Interviewer: The target is a DUF4286 family protein from Bacteroidota.

Its sequence is: MILYNVTVSIDYDVHTNWLKWMKEVHVPNVLATGLFIENKIAKIHAEEEGGVSYSIQYLLKSWEDYHNYKKKFSLELQKEYHAAYGNKSVAFRTVLEILHHATT

The starting nanobody is: QLQLVESGGGLVQAGGSMRLSCAASGSVSSTNTGWHRQAPGKQRELVAAILIDGNLYDDSVKGRFTISRDNTKNTVYLQMNSLKVEDTAVYYCARLVWDSDQYSFYWGQGTQVTVSS

This is the structural model for those sequences.
Amino acid sequence: MILYNVTVSIDYDVHTNWLKWMKEVHVPNVLATGLFIENKIAKIHAEEEGGVSYSIQYLLKSWEDYHNYKKKFSLELQKEYHAAYGNKSVAFRTVLEILHHATT
Amino acid sequence: QLQLVESGGGLVQAGGSMRLSCAASGSVSSTNTGWHRQAPGKQRELVAAILIDGNLYDDSVKGRFTISRDNTKNTVYLQMNSLKVEDTAVYYCARLVWDSDQYSFYWGQGTQVTVSS
């Protein structure tokens, strides 16, 4: 399985509104592509001046689904994010291959 | 439980037009909705979606297909113009529902669209 991770540092004064918008608008729009099977948003607890950091995680079944997302939809959804919060945040995108997953 | 029922599929000549309908029953919050299709031997793929703040189309259908919604009838439409043989597939209506921080897709039974040359 493939984990598409976006690490965001969002300006402190808007981070609560950003989280609401992420849950209610942006994440649903990303999931509406049908390529993702799971989303998680996690707060990154770290000392940070002026910002709050989050990990936005999107799970895909395969590399094919990830490449389809990047080719077909990623640009438009990144434009949506930029229009809303691009100048109030910094984002770093990483793609991870999940090599082991255990549950109890 | 949300139920989705597709209608409007069938046989059409290449270059023709067809409109698919997806009626939803049950209580539903505001959610994303869309049309997916599955051609023989291929994976199901997104065709068009109504997003919360706009619409999204696969490049292969841009300019030919239009997704729309009638909230008074709780119905989503796919208008398909200038149909090609490559558009032959089973078309599925889908709805993304958010409930208590969990997202779930609900799928209709599908409607066959066959485009003959």
């Amino acid at each position: 399985m493939i984990l598409y991770n976006v690490t965001v540092s969002i300006d402190y004064d808007v981070h609560t509104n950003w989280l609401k918008w992420m849950k209610e608008v942006h994440v649903p729009n990303v999931l509406a592509t049908g390529l993702f099977i799971e989303n998680k948003i996690a707060k990154i607890h770290a000392e940070e001046e002026g910002g709050v950091s989050y990990s936005i995680q999107y799970l895909l079944k395969s590399w094919e689904d990830y490449h389809n997302y990047k080719k077909k939809f990623s640009l438009e959804l990144q434009k949506e994010y930029h229009a809303a919060y691009g100048n109030k945040s910094v984002a770093f995108r990483t793609v991870l291959e999940i090599l082991h997953h255990a549950t109890t | 439980q949300l139920q989705l029922v597709e209608s409007g599929g069938g046989l059409v000549q290449a270059g023709g037009s067809m409109r698919l309908s997806c009626a939803a029953s049950g209580s539903v919050s505001s959610t994303n909705t869309g049309w997916h299709r599955q051609a023989p031997g291929k994976q199901r793929e997104l065709v068009a979606a109504i997003l919360i703040d706009g619409n999204l189309y696969d490049d292969s259908v841009k300019g030919r297909f239009t997704i729309s919604r009638d909230n008074t009838k709780n119905t989503v439409y796919l208008q398909m113009n200038s149909l090609k043989v490559e558009d032959t597939a089973v078309y599925y209506c889908a709805r993304l529902v958010w409930d208590s921080d969990q997202y779930s897709f609900y799928w209709g039974q599908g409607t066959q669209v066959t485009v003959s040359s």

Designer: All the structures and binding effects here come from computation, not measurement.

Interviewer: Numbering each chain sequentially, does the binder swap L56V favour or disfavour binding?

Designer: It is predicted to disfavour binding. L56, in CDR2, rests against the target's F73 and E76. With valine, no reliable bound arrangement emerges, so I can't describe new contacts. Valine is also hydrophobic but is shorter, and may not reach the aromatic ring well. The starting design remains the running best.

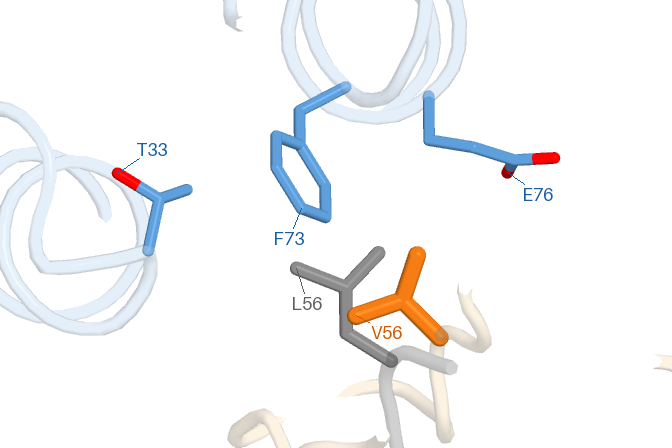
L56V is shown near the target's T33, F73 and E76, with the old side chain gray, the new one orange and target residues blue. Each close-up shows one of several predicted models, with close polar atoms joined by dashes; the text goes by what most predictions agree on, which may be fewer bonds.

Interviewer: How does Y103T alter the interaction with the target?

Designer: The modelled interaction is diminished. Y103, in CDR3, hydrogen-bonds to the backbone of the target's K23 and lies against V27, P28 and L31. The threonine candidate's placement is uncertain. Threonine keeps a hydroxyl, but probably lacks the reach and broad surface to do both jobs. Y103 stays.

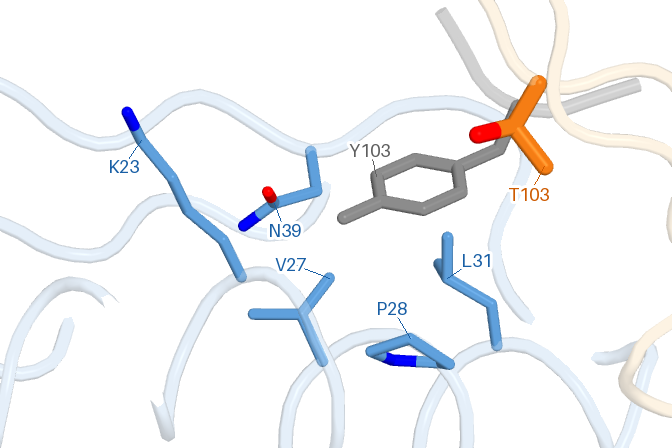
Y103T is shown with the target's K23, V27, P28 and L31.

Interviewer: My colleague thinks N32R binds more poorly than the running best. Is that true?

Designer: No, it is predicted to bind more strongly. N32, in CDR1, hydrogen-bonds to the backbone of the target's P28 and touches P28 and A32. Arginine still touches both, adds contact with N29, and trades the old hydrogen bond for bonds to N29 and the backbone of E24 and V25. Its long arm and hydrogen-donating tip seem well suited to those carbonyl oxygens. The binder's D58 and L96 also settle against the target's K72 and A32, respectively. N32R becomes the running best.

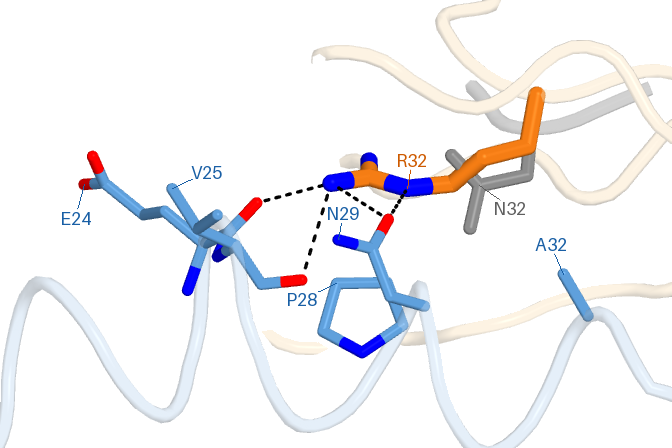
N32R is shown with the target's E24, V25, P28, N29 and A32.

Interviewer: L51Q on top of that: good idea or bad idea for binding?

Designer: Bad idea; predicted binding drops sharply. L51, in CDR2, sits against the target's N29. Glutamine might look like a natural partner for asparagine, but this candidate has no dependable docking geometry. Perhaps the site is too sheltered to repay an amide for the water it gives up. L51 is kept.

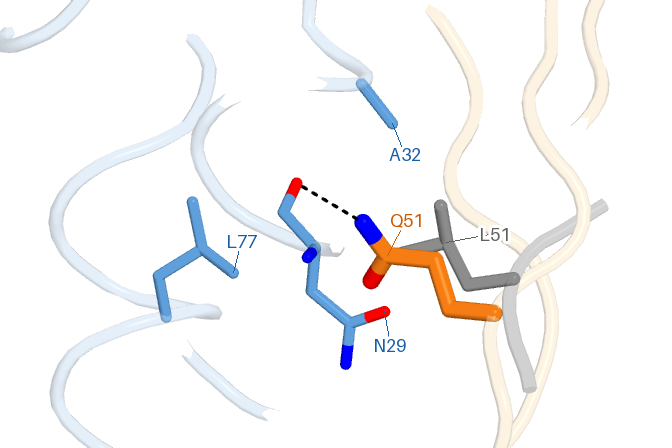
L51Q is shown with the target's N29, A32 and L77.

Interviewer: Suppose R32E were introduced. What would happen to binding?

Designer: It is expected to weaken greatly, and how the complex would assemble is unclear. The binder's R32 donates hydrogen bonds to the target's backbone at E24 and V25. Charged glutamate cannot donate, and would probably bring negative charge toward those carbonyl oxygens. R32 stays.

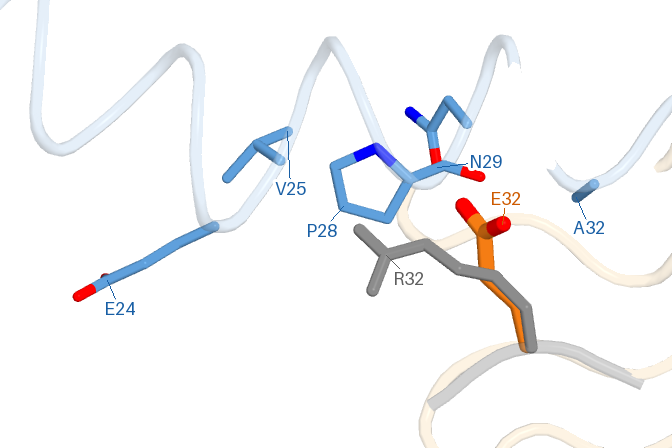
R32E, laid onto the earlier design's pose, is shown with the target's E24, V25, P28, N29 and A32.

Interviewer: Does R32D favour or disfavour binding?

Designer: It strongly disfavours binding in the prediction, again leaving no trustworthy structure. Aspartate is about the size of the original asparagine, but it is negative and has no donor group. It likely offers neither the reach nor the chemistry of arginine, so the running best stands.

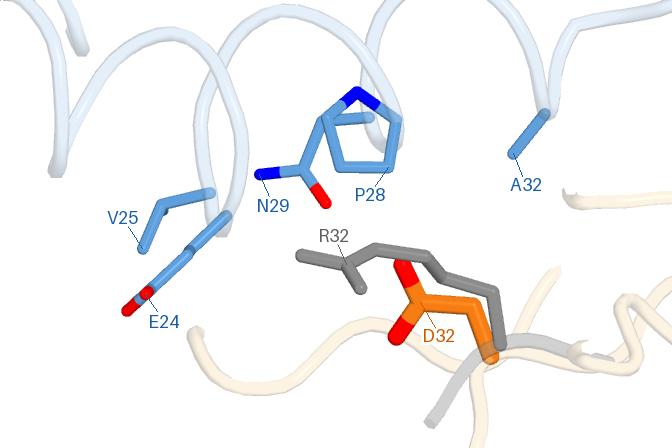
R32D, laid onto the earlier design's pose, is shown with the target's E24, V25, P28, N29 and A32.

Interviewer: How does I52E alter the interaction?

Designer: It leaves the computed interaction about the same. In the running best, I52 in CDR2 only grazes the target's V25 and N29. Glutamate makes fuller contact with V25, while the binder's L96 loses the target's A32 and Y103 loses V27. The gain and losses may cancel, or isoleucine may have little to give up. The swap isn't carried forward.

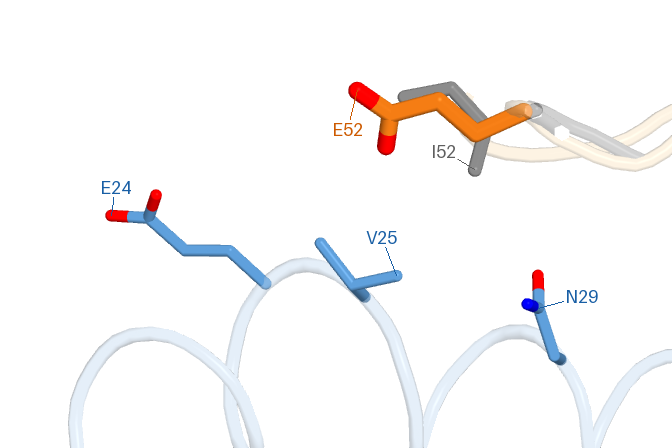
I52E is shown with the target's E24, V25 and N29.

Interviewer: My colleague expects D53Y to bind more poorly than the running best. Do you agree?

Designer: Yes, the prediction sides with your colleague. D53, in CDR2, hydrogen-bonds to the target's N29, although it sits near the similarly negative E80. Tyrosine removes both the bond and the charge conflict, and leans on the target's V25 instead. The bulky ring may fit awkwardly here, but the contacts alone don't settle the cause. D53 remains.

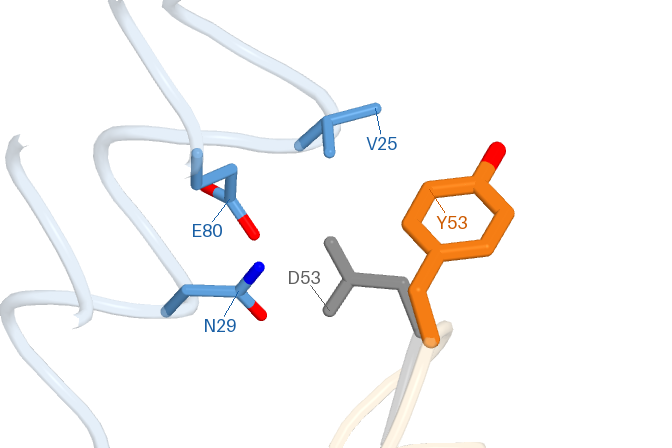
D53Y is shown with the target's V25, N29 and E80.

Interviewer: And Y103N: good idea or bad?

Designer: Bad idea; modelled binding falls a long way, and the binder can't be placed with any certainty. Asparagine can form hydrogen bonds, but is probably too short to reach the target's K23 backbone while covering V27, P28 and L31 as tyrosine does. Together with threonine, it suggests that a small polar group is not enough here. Y103 is retained.

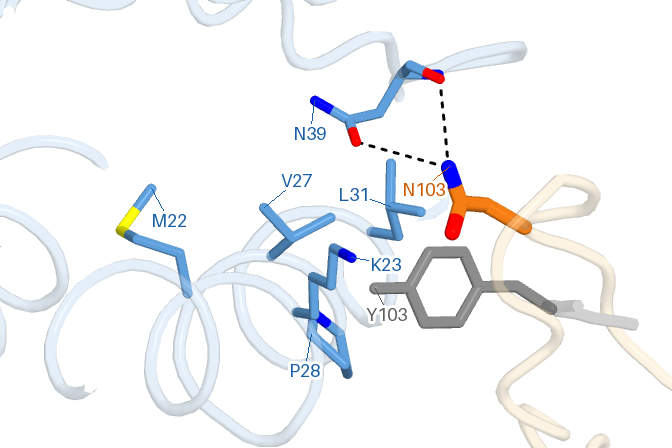
Y103N is shown with the target's M22, K23, V27, P28 and L31.

Interviewer: What would happen if the binder carried R32F?

Designer: Binding is predicted to weaken severely, with no clear bound geometry to inspect. Phenylalanine could in principle cover the target's P28 and A32, but its ring cannot replace arginine's hydrogen bonds to E24, V25 and N29. Since a neutral ring fares badly too, I infer that this position needs more than bulk or the absence of negative charge. R32 stays.

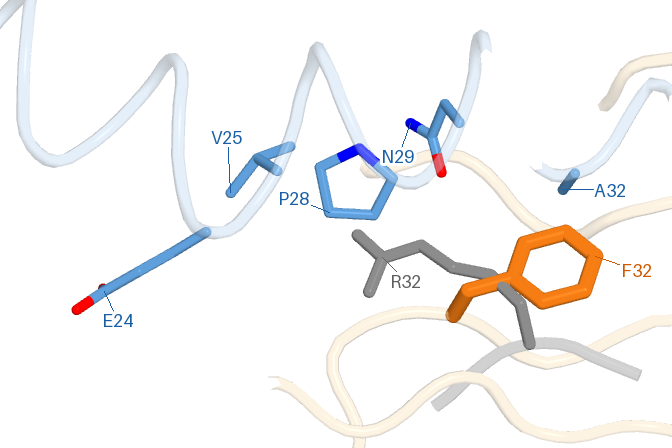
R32F is shown with the target's E24, V25, P28, N29 and A32.

Interviewer: With R32 now in the binder, does L56V favour or disfavour binding?

Designer: It again disfavours predicted binding, and this time there are contacts to compare. Leucine lies against the target's F73, whereas valine only brushes it. The binder's D58 also loses its close packing with the target's K72. That supports the idea that side-chain length matters here, and L56 is kept.

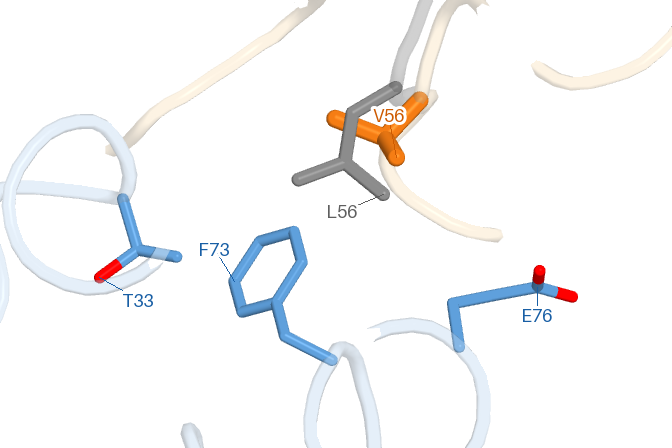
L56V is shown with the target's T33, F73 and E76.

Interviewer: What does L51Y do to the interaction?

Designer: The predicted interaction is diminished. Tyrosine meets the target's N29 as leucine does, but the binder's L96 comes away from the target's A32. That contact also disappears with I52E at no clear cost, so it hardly explains the result. Both glutamine and tyrosine are longer and more polar than leucine, which suggests a preference for a compact hydrocarbon. The running best is unchanged.

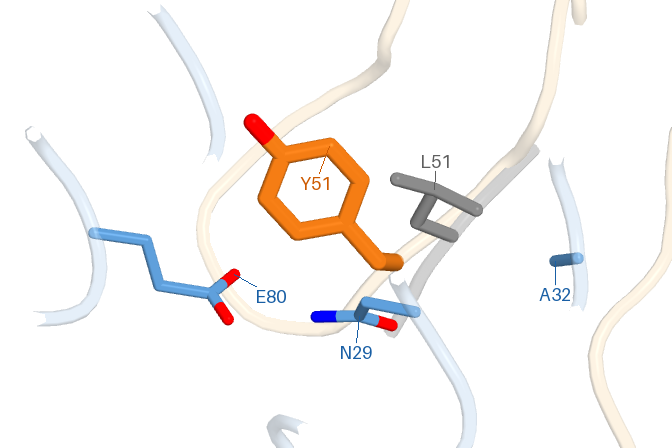
L51Y is shown with the target's N29, A32 and E80.

Interviewer: Is it true, as my colleague suspects, that D53K binds more poorly than the running best?

Designer: No, computed binding is comparable. Lysine gives up aspartate's hydrogen bond to the target's N29 and ends the charge conflict with E80, but finds no lasting partner. The binder's Y103 also loses the target's V27. Both swaps at position 53 remove the hydrogen bond, yet only tyrosine fares worse, so that bond alone seems not to be decisive. D53 stays.

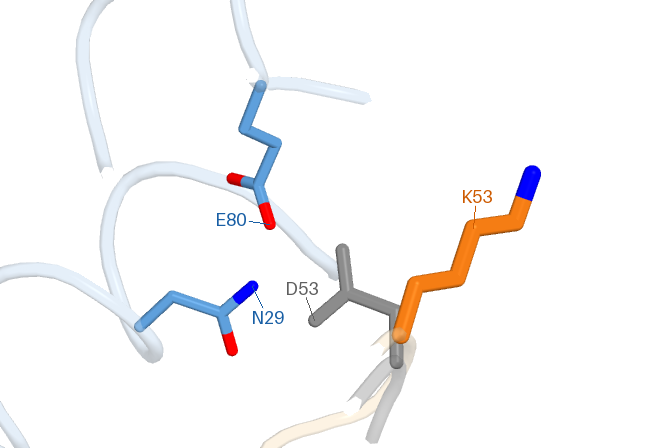
D53K is shown with the target's N29 and E80.

Interviewer: I52K: good idea or bad idea?

Designer: Good idea; predicted affinity rises. Where isoleucine skims the target's V25 and N29, lysine rests against V25 and its backbone hydrogen-bonds to N29. The gain comes despite lost packing of the binder's D58 and L96 with the target's K72 and A32. Glutamate also reaches V25 without a benefit, so the difference may lie in the backbone bond, or in positive charge near the target's E24, though no salt bridge appears. The running best is now N32R+I52K.

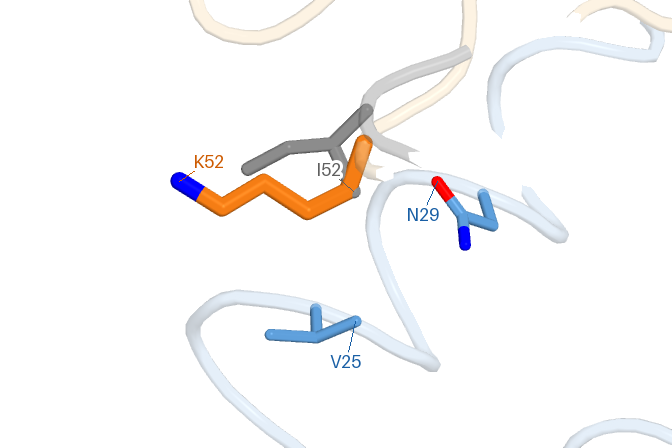
I52K is shown with the target's V25 and N29.

Interviewer: Suppose D58R were added. What would happen to binding?

Designer: It is expected to become much weaker. D58, in CDR2, forms a salt bridge with the target's K72. Arginine puts a positive charge beside that lysine, and the bridge from the binder's framework residue E45 to K72 vanishes too. Reversing one charge apparently upsets the whole cluster. D58 is retained.

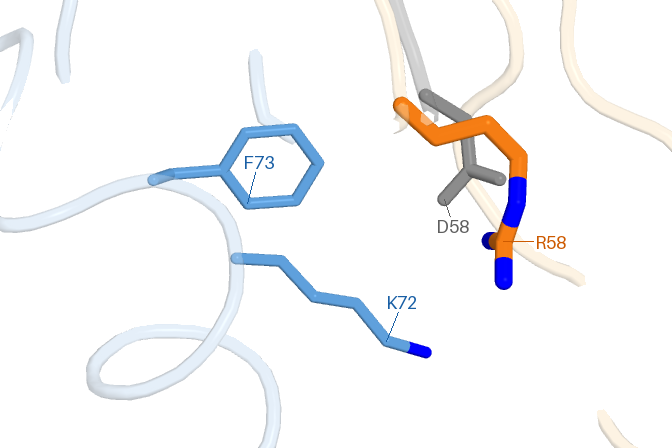
D58R is shown with the target's K72 and F73.

Interviewer: Does G54F favour or disfavour binding?

Designer: It is predicted to favour binding. G54, in CDR2, has no side chain and makes no consistent contact. Phenylalanine reaches the target's E80, plausibly lying along the carbon portion of that side chain. The binder's D58 and L96 also regain their packing with the target's K72 and A32, so the ring may help seat the wider interface. G54F joins the running best.

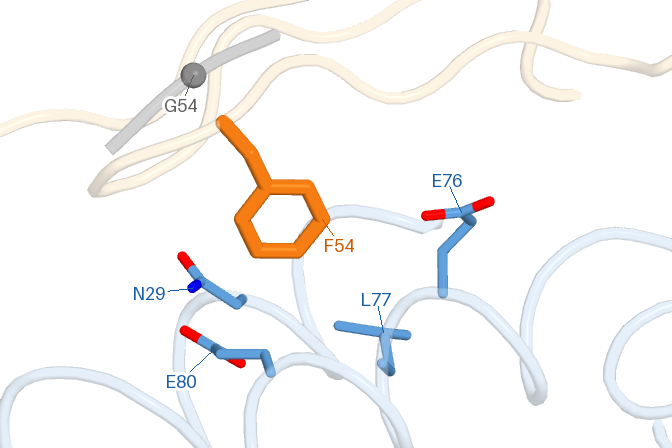
G54F is shown with the target's N29, E76, L77 and E80.

Interviewer: Which candidate is best overall?

Designer: N32R+I52K+G54F, which has a confidently modelled interface and is predicted to bind far better than the start.

Its sequence is: QLQLVESGGGLVQAGGSMRLSCAASGSVSSTRTGWHRQAPGKQRELVAAILKDFNLYDDSVKGRFTISRDNTKNTVYLQMNSLKVEDTAVYYCARLVWDSDQYSFYWGQGTQVTVSS

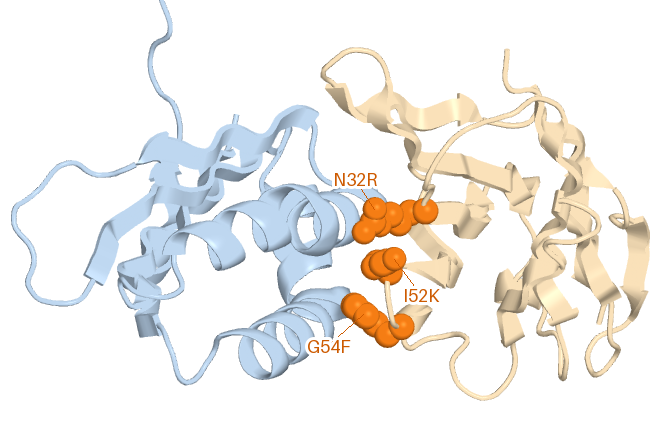
The whole final complex is shown with the target pale blue, the binder pale orange and the side chains from N32R+I52K+G54F as orange spheres.

Interviewer: What does this target want from a binder?

Designer: Along the target's helical stretch from K23 to T33, the predictions favour hydrogen bonds surrounded by nonpolar contact. Binder position 32 does best with a long donor, arginine, reaching N29 and the backbone of E24 and V25. Position 103 suits tyrosine, which bonds to the K23 backbone while covering P28 and L31. Leucine is preferred at 51 and lysine at 52. The binder's L96 and F105 cover the target's L31 and A32, though no swap tests them.

Around the target's K72 to E80, they favour an acid at binder position 58 to share K72 with the binder's E45, leucine at 56 to reach F73, and phenylalanine over glycine at 54 to meet E80.

They disfavour acids or phenylalanine at binder position 32, small polar residues at 103, glutamine or tyrosine at 51, the shorter valine at 56, and arginine's positive charge at 58. Position 53 tolerates either aspartate or lysine, but predicted binding suffers with tyrosine.